The target is a bacterial four helix bundle protein.

Target sequence: MLKKNILYEKTFKFSVRIVKLYKYLIDYRKEYVISKQILRSGTSIGANVKEGIVAQSKRDFLSKMYIALKEASETEYWLELLKETGYIDGKMFNSIIEDCKEISKILCATVRTTKERI

Starting binder: QSSGSSLAEEAEREIEEILASDDDSPENIALKRFLRAFRAFSRSGSPESLAVFREKSQEFWDALDEAERAQQ

Modelled complex:
Amino acid sequence: MLKKNILYEKTFKFSVRIVKLYKYLIDYRKEYVISKQILRSGTSIGANVKEGIVAQSKRDFLSKMYIALKEASETEYWLELLKETGYIDGKMFNSIIEDCKEISKILCATVRTTKERI
Amino acid sequence: QSSGSSLAEEAEREIEEILASDDDSPENIALKRFLRAFRAFSRSGSPESLAVFREKSQEFWDALDEAERAQQ
């Protein structure tokens, strides 16, 4: 069976980290465009994971995991853009993107394992 | 560092800090409502909690759009 708590725990924590990044961008950097985008994509990862965990079918579970993967890829894009435009420094970027990439790896493994059982 | 309960407990505490802030801007009020709904959905996963989360998400995006227009 899927290891429900680890993926949920990491994505929930990551969502809160993204909210804090959002607050930093709007309060201290006065950045209002990319911050809105990354807030949506970053918190959607955890939302879709939770929706998948409570899903009644393996098909619905997989659908939510693929959406979460798409949101994780989008979040990486926004992080790269924030770094390239100078709104976040390299330390902040490396720390957050490492968390995002870890989540993506867990999602990929979860999808692979679930598909092998279908 | 510690167990998965430590991660979730830290995240919950960080949400509470944001909810306790004195920022009364319309966008921040909407952010707080969004966070409350997100937390509730994260805890429950029920269809009702999902519907509330979607509603508060839309309200938050609308509030951000209004704030951008006011800046023009």

All structures and binding effects here are computed, not measured, and reflect how a prediction rates the interface.

The first mutant is A11I+S42E, with the starting design as the reference. Binder Ala11, in helix 1, sits against target Phe12, Lys13 and Val16, while Ser42, in helix 2, touches target Phe12 and makes backbone hydrogen bonds with Tyr8 and Lys50. Predicted affinity following these substitutions turns out far lower, and they are dropped. No reliable complex emerges, so there are no new contacts to inspect. Both original side chains are small and close to the target, which suggests crowding at one site or both.

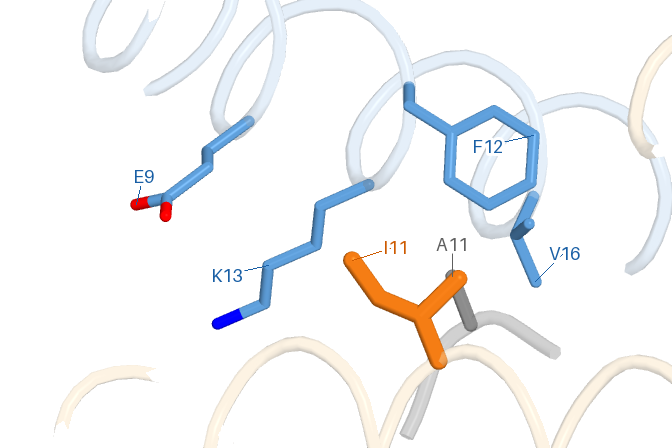
A11I beside target Phe12, Lys13 and Val16, with the old side chain gray, the new one orange and target residues blue. The close-ups each come from a single predicted structure, whose polar contacts are dashed; the text counts only contacts that most of the models share.

The binder is next altered by E14P+E68Y. Its Glu14, in helix 1, forms salt bridges with target Lys13 and Lys20 and leans on Val16, whereas Glu68, in helix 3, only grazes target Tyr32 and Lys36. The modelled grip is thereby greatly loosened, and the binder has no dependable placement. Proline cannot make those salt bridges and tends to break a helix, so it is the likelier culprit, though the tyrosine may contribute.

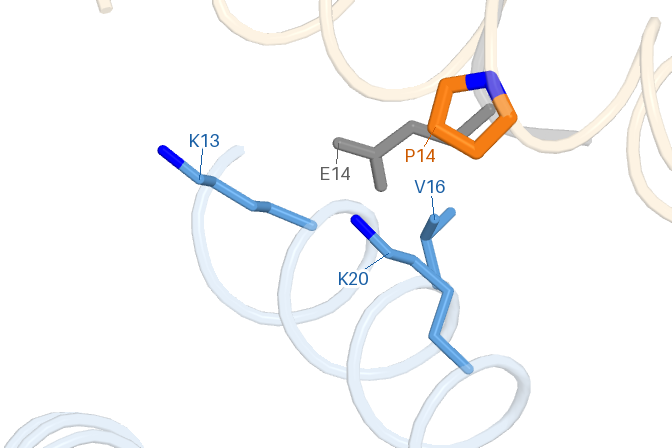
E14P with target Lys13, Val16 and Lys20.

Here S44T+E68K is examined. Both binder positions are peripheral: Ser44 in helix 2 brushes target Lys50 and Val54, and Glu68 just reaches target Tyr32 and Lys36. Predicted binding is sharply diminished, and the docking becomes uncertain. Such faint contacts do not explain the loss. Possibly the new lysine is repelled by target Lys36, or the branched threonine sits poorly in its helix.

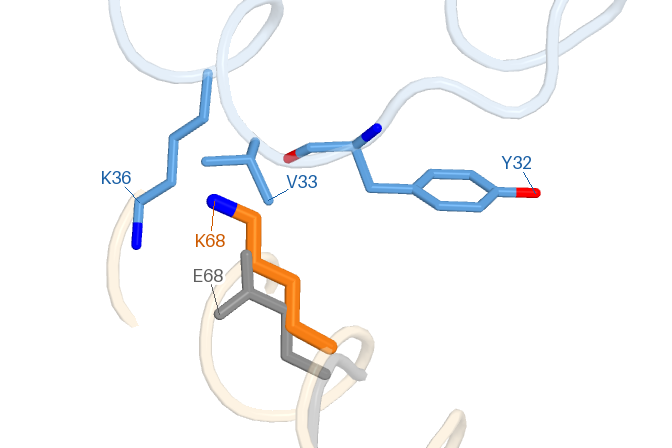
E68K laid onto the reference pose, near target Tyr32, Val33 and Lys36.

F38V+R43D changes helix 2, where binder Phe38 rests on target Phe12 and Ser15, and binder Arg43 lies at the fringe of target Tyr8 and Lys50. With this pair, the binder is predicted to grip the target far worse, and no convincing arrangement of the chains is found. Valine probably cannot supply the surface that the aromatic ring offers, although the charge reversal at position 43 may also cost something.

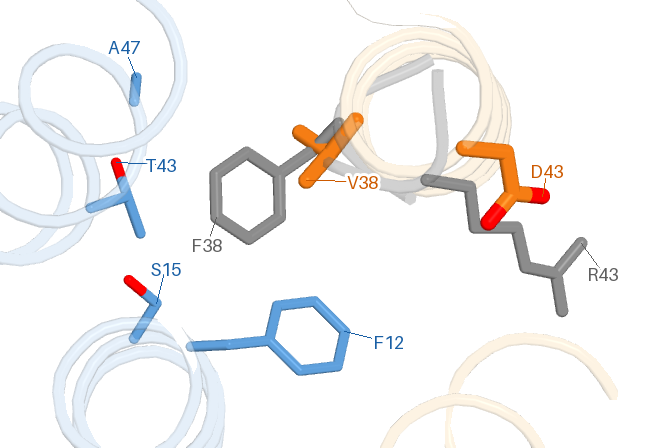
F38V+R43D laid onto the reference pose, with target Phe12, Ser15, Thr43 and Ala47.

Next comes A11W+F60L. Binder Ala11 is tucked against target Phe12, Lys13 and Val16, and binder Phe60, in helix 3, meets target Tyr22 and Leu39. The result is expected to be a much looser binder than the reference, and its position on the target is unresolved. Tryptophan may be too large for a space that suits a methyl group, while leucine may leave the phenylalanine's site underfilled.

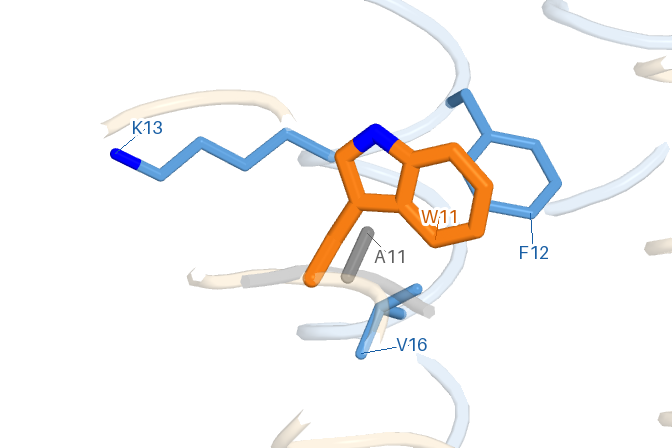
A11W among target Phe12, Lys13 and Val16.

F38Y+W61I replaces two of the binder's aromatics: Phe38, which contacts target Phe12 and Ser15, and Trp61 in helix 3, which lies across target Lys36, Leu39 and Arg40. The calculation returns severely impaired binding, without a trustworthy pose. The added hydroxyl could be awkward to bury, and isoleucine lacks the broad face that tryptophan presents to long lysine and arginine side chains. Either could account for the loss.

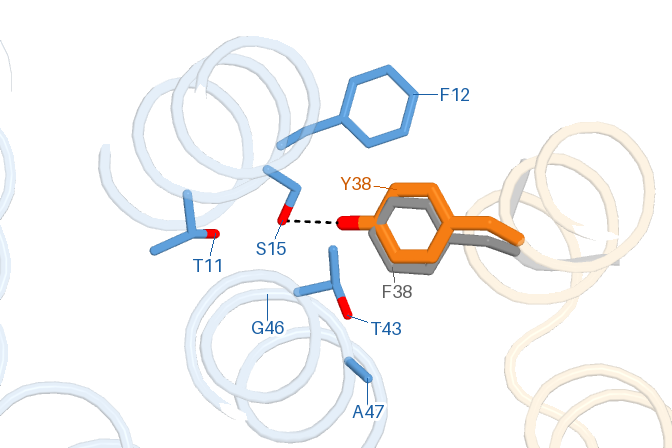
F38Y with target Phe12, Ser15, Thr43, Gly46 and Ala47.

In E14R+L35V, the binder gives up the glutamate that bridges target Lys13 and Lys20, along with a helix 2 leucine that touches target Val19. Computed affinity turns out much lower, and the new contacts cannot be assigned. A positive arginine between two lysines plausibly turns attraction into repulsion, and the shorter valine may fall short of its hydrophobic partner.

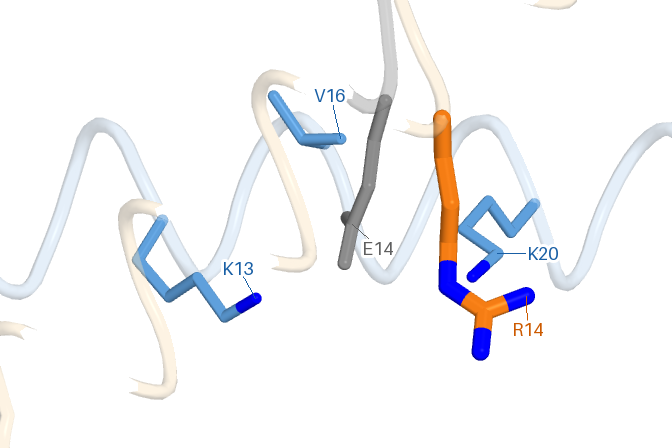
E14R laid onto the reference pose, beside target Lys13, Val16 and Lys20.

The binder is then altered by L35W+L64Y, putting aromatics in place of Leu35, against target Val19, and Leu64, in helix 3 against target Lys36. Its predicted hold is greatly weakened, with no well-defined complex. The rings may be too bulky for these sites. Position 35 has now been made both smaller and larger, hinting that leucine is about the size required, though each mutant carries a second substitution.

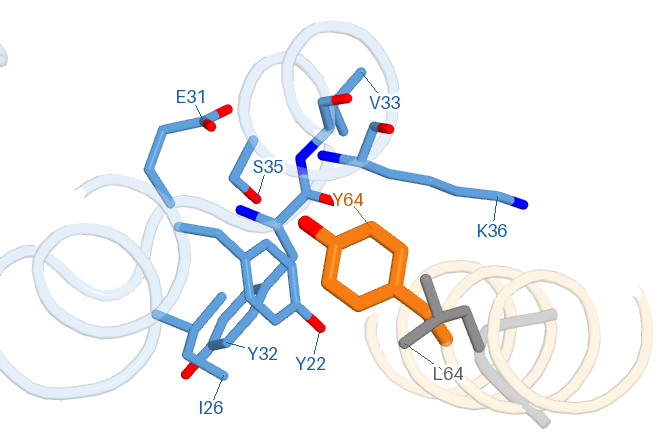
L64Y laid onto the reference pose, with target Tyr22, Tyr32, Ser35 and Lys36.

L7M+I15V makes conservative changes in helix 1. Binder Leu7 only skims target Glu9 and Lys13, while binder Ile15 sits on target Phe12 and Val16. Modelled binding is diminished, though less severely than in the preceding mutants, and the starting design remains the reference. The pose is again uncertain. Trimming a carbon from Ile15 may loosen the hydrophobic packing, but an effect of the methionine cannot be excluded.

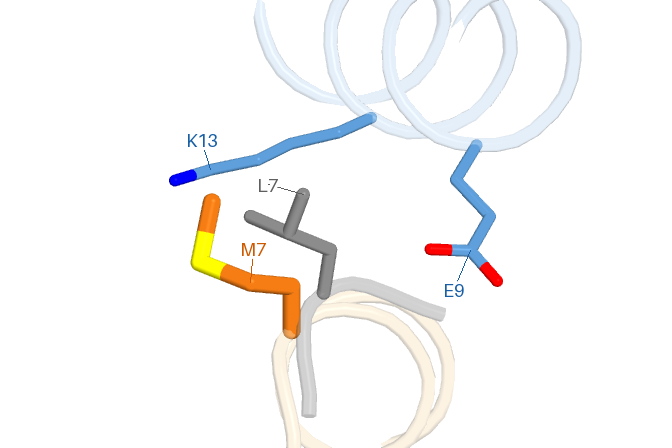
L7M near target Glu9 and Lys13.

L50M+Q71R alters opposite ends of helix 3. Binder Leu50 lies against target Glu51, and binder Gln71 has no consistent partner. With these substitutions, the binder is predicted to grip the target far better. Met50 keeps the contact with target Glu51, and Arg71 now rests on target Tyr32. Arginine often lies favorably against an aromatic ring and may secure this end of the helix, while flexible methionine may fit more comfortably at the other. Their shares cannot be separated, and both are carried forward in the new reference.

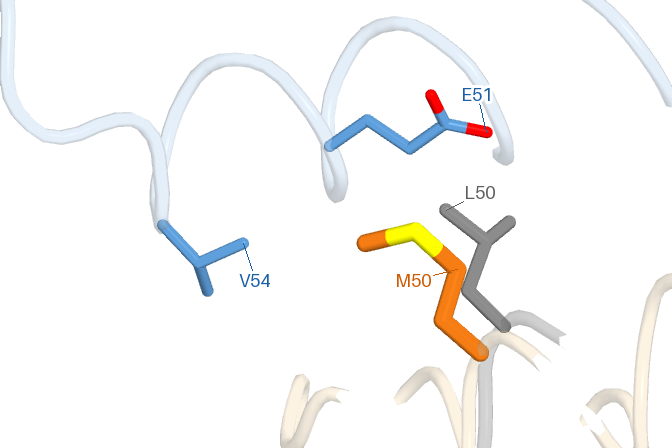
L50M beside target Glu51 and Val54.

On that background, R54K+D65W is evaluated. Both binder residues make salt bridges from helix 3: Arg54 with target Glu51, despite the like charge of target Lys64 nearby, and Asp65 with target Lys36. The mutant is computed to be a far looser binder than the reference. Lys54 preserves its bridge, but Trp65 offers target Lys36 only packing. Target Tyr22 also loses binder Phe60 and picks up binder Leu31. The missing charge pair and this shift in packing are plausible causes.

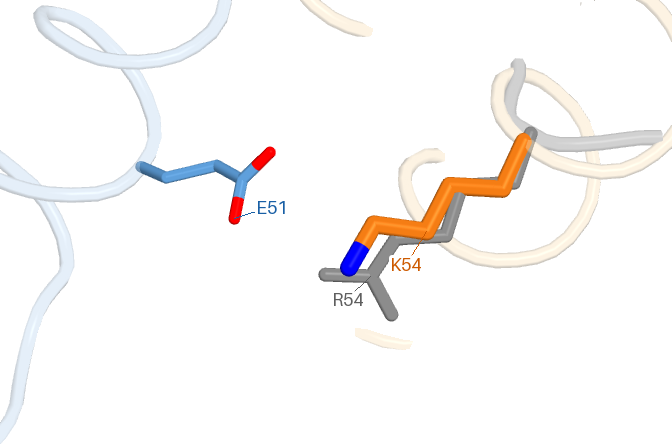
R54K with target Glu51.

L64K+D65E changes neighboring binder residues that both engage target Lys36, Leu64 by packing and Asp65 by charge. The prediction is strongly impaired binding. Lys64 scarcely reaches that lysine, and Glu65 finds no lasting partner despite keeping the negative charge. Binder Arg71 leaves target Tyr32, while binder Ile18, Glu27 and Leu31 gain contacts with target Lys23, Tyr32 and Tyr22, respectively. A positive charge beside target Lys36 may push this end of helix 3 away, and the contacts gained evidently do not compensate.

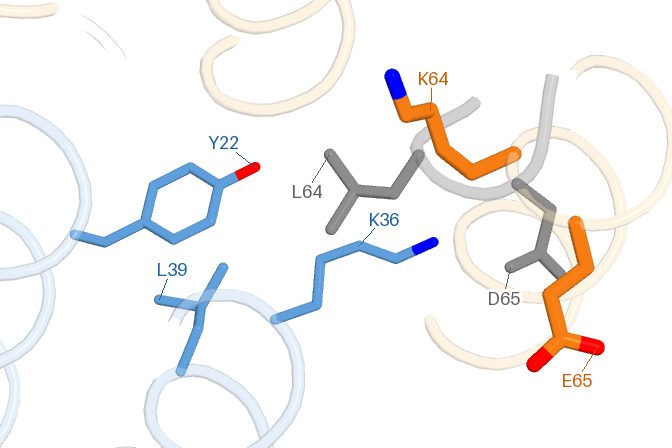
L64K+D65E with target Tyr22, Lys36 and Leu39.

S6A+S42D involves binder Ser6, in the loop before helix 1 and in glancing contact with target Glu9, and binder Ser42. In the current reference, the latter nestles against target Tyr8 and Phe12 and retains its backbone hydrogen bonds with Tyr8 and Lys50. Predicted affinity turns out far lower, with no credible pose. Aspartate, like glutamate earlier, may be hard to accommodate against these aromatic rings, even with a lysine close by.

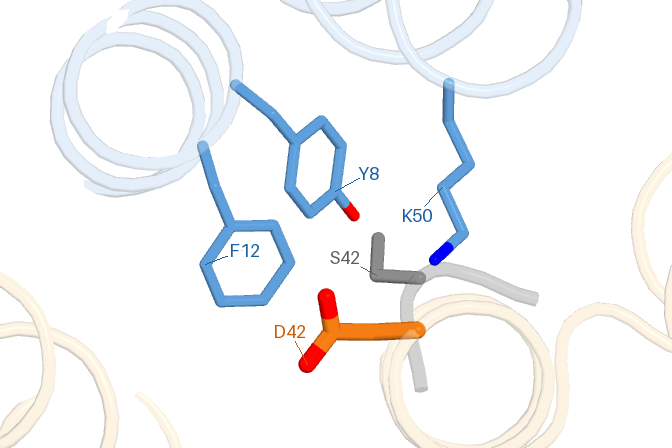
S42D among target Tyr8, Phe12 and Lys50.

With D23Q+S42D, the same serine substitution is paired with one in the loop after helix 1. There, binder Asp23 forms a salt bridge with target Lys23 but also approaches the negative target Asp27. The modelled grip is greatly loosened, and the binder cannot be placed with confidence. Glutamine would remove the attraction along with the repulsion. Suspicion falls mainly on S42D, since every mutant with an acid there fares badly, although it is never tested alone.

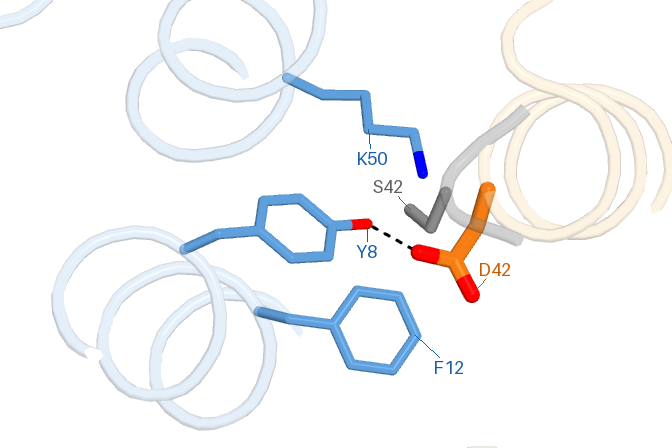
S42D with target Tyr8, Phe12 and Lys50.

Here L7V+F38S is examined. In this reference, binder Leu7 lies along target Glu9, Lys10 and Lys13, with a backbone hydrogen bond to Glu9, and binder Phe38 still covers target Phe12 and Ser15. Computed binding is heavily diminished, leaving no clear binding mode. Serine would probably leave a hollow where the ring sits, and valine has less reach than leucine. Together with the valine and tyrosine mutants at position 38, this suggests a site fitted closely to phenylalanine.

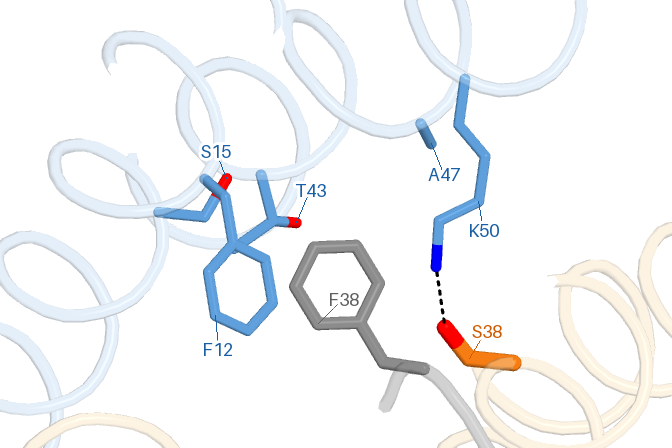
F38S with target Phe12, Ser15, Thr43 and Ala47.

L7Y+E9L replaces that same leucine, along target Glu9, Lys10 and Lys13, and the binder's own Glu9, a helix 1 residue with no regular target contact. With this pair, the binder is expected to grip much worse. Tyr7 touches target Ile6, Lys10 and Lys13 and hydrogen bonds to Lys10, but loses target Glu9. Binder Glu10 adds packing against target Lys13, and Leu9 stays off the interface. These contacts do not readily explain so large a drop. The lost backbone bond or an exposed leucine may be responsible.

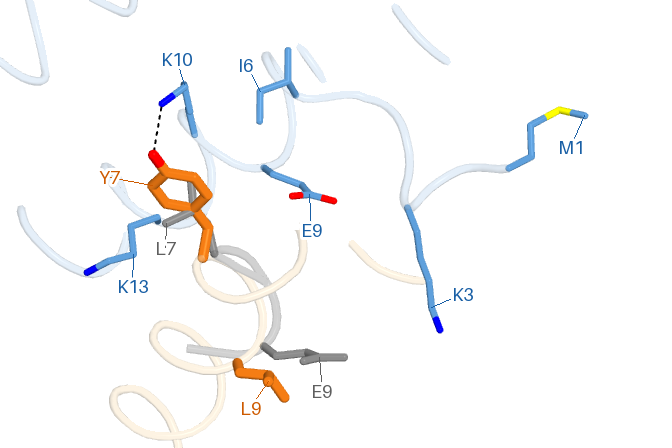
L7Y+E9L with target Ile6, Glu9, Lys10 and Lys13.

A8G+E12P is evaluated next. Binder Ala8 and Glu12, a turn apart in helix 1, both contact target Phe12, and Ala8 also makes a backbone hydrogen bond with target Glu9. The result is a far looser predicted binder than the reference, with no settled position on the target. Glycine and proline both disfavor helices, so the likely trouble is disruption of the segment that presents side chains to target Phe12.

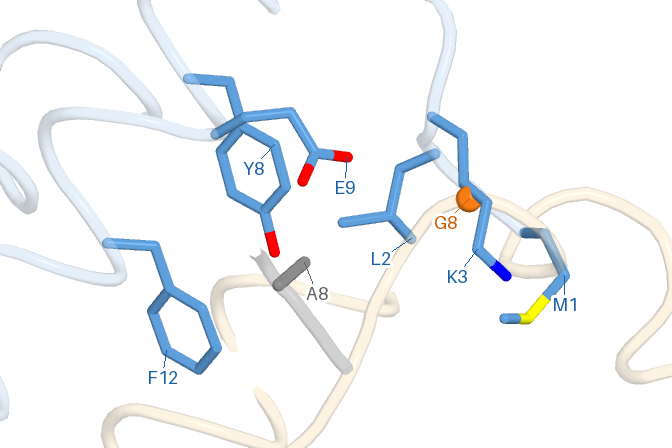
A8G laid onto the reference pose, near target Tyr8, Glu9 and Phe12.

A11G+W61L shortens binder Ala11, against target Phe12, Lys13 and Val16, and binder Trp61, which in this reference lies on target Leu39 and Arg40. The calculation gives greatly impaired binding. Gly11 keeps only a faint touch on its neighbors, Leu61 makes no persistent contact, and binder Glu10 trades its salt bridge with target Lys13 for simple packing. Lost surface at both sites is the probable reason. Given the larger residues tried earlier, position 11 seems suited to a methyl group.

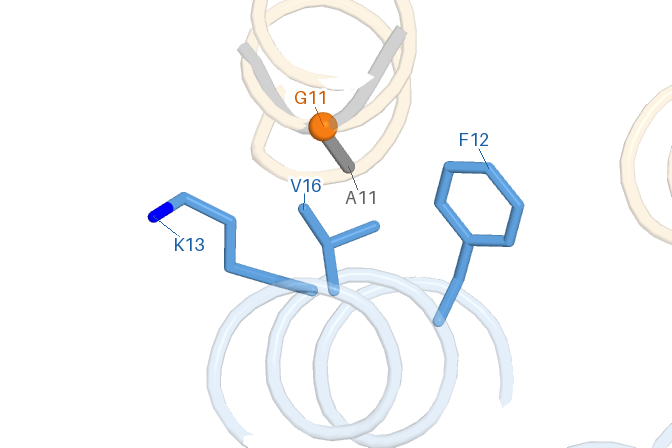
A11G beside target Phe12, Lys13 and Val16.

I18M+F53Y changes binder Ile18, in helix 1 and just within reach of target Val19 and Lys20, and binder Phe53, in helix 3 against target Ala47. Predicted affinity following these substitutions turns out higher. Met18 now packs against target Val19 and Lys20, while Tyr53 keeps the contact with target Ala47. The longer, unbranched methionine plausibly closes a gap that isoleucine leaves, though the tyrosine may share the credit. Both substitutions are kept.

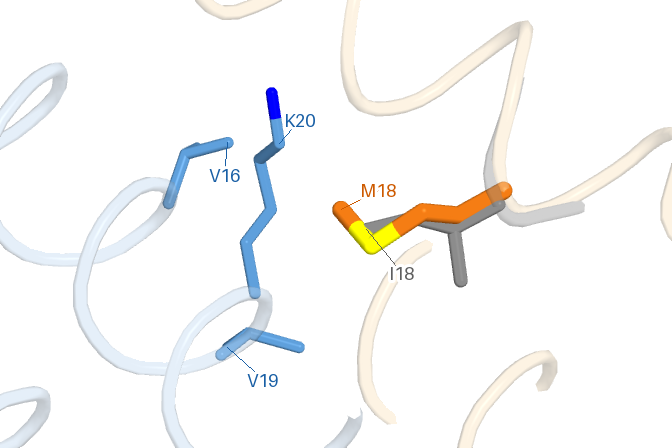
I18M with target Val16, Val19 and Lys20.

The best design overall is therefore the starting binder with I18M+L50M+F53Y+Q71R. It is predicted to bind far better than the start, and its interface is modelled with confidence.

Final binder: QSSGSSLAEEAEREIEEMLASDDDSPENIALKRFLRAFRAFSRSGSPESMAVYREKSQEFWDALDEAERARQ

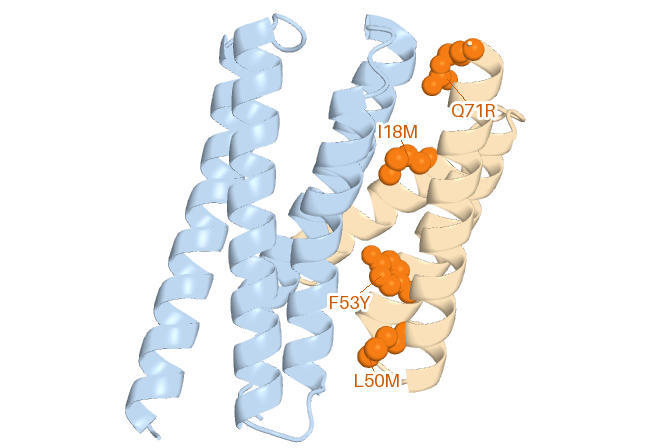
The whole final complex, with the target pale blue, the binder pale orange and the side chains that differ from the start as orange spheres.

The predictions favor a closely fitted, largely hydrophobic surface over target Phe12, Val16 and Val19, although substitutions come in pairs throughout, so preferences at single positions are inferences. On the binder, that means Leu7, alanines at 8 and 11, Ile15 and a long, flexible residue such as methionine at 18, all on an unbroken helix 1. Helix 2 contributes Leu35, Phe38 and a small, uncharged Ser42. Aromatic rings at binder positions 41 and 53 cover target Ala47, and binder Met50 meets target Glu51. Farther along helix 3, Phe60, Trp61 and Leu64 cover the patch formed by target Tyr22, Lys36, Leu39 and Arg40, and binder Arg71 extends the interface to target Tyr32.

Around this packing, the predictions favor complementary charges: binder Glu14 with target Lys13 and Lys20, binder Asp23 with target Lys23, binder Arg54 with target Glu51, and binder Asp65 with target Lys36. They disfavor binders with glycine or proline in helix 1, bulk at 11, an acid at 42, a positive charge at 14 or 64, or smaller replacements for the aromatics at 38, 60 and 61. The predicted gains come from mutants that preserve the central contacts and salt bridges while reaching a little farther at the edges.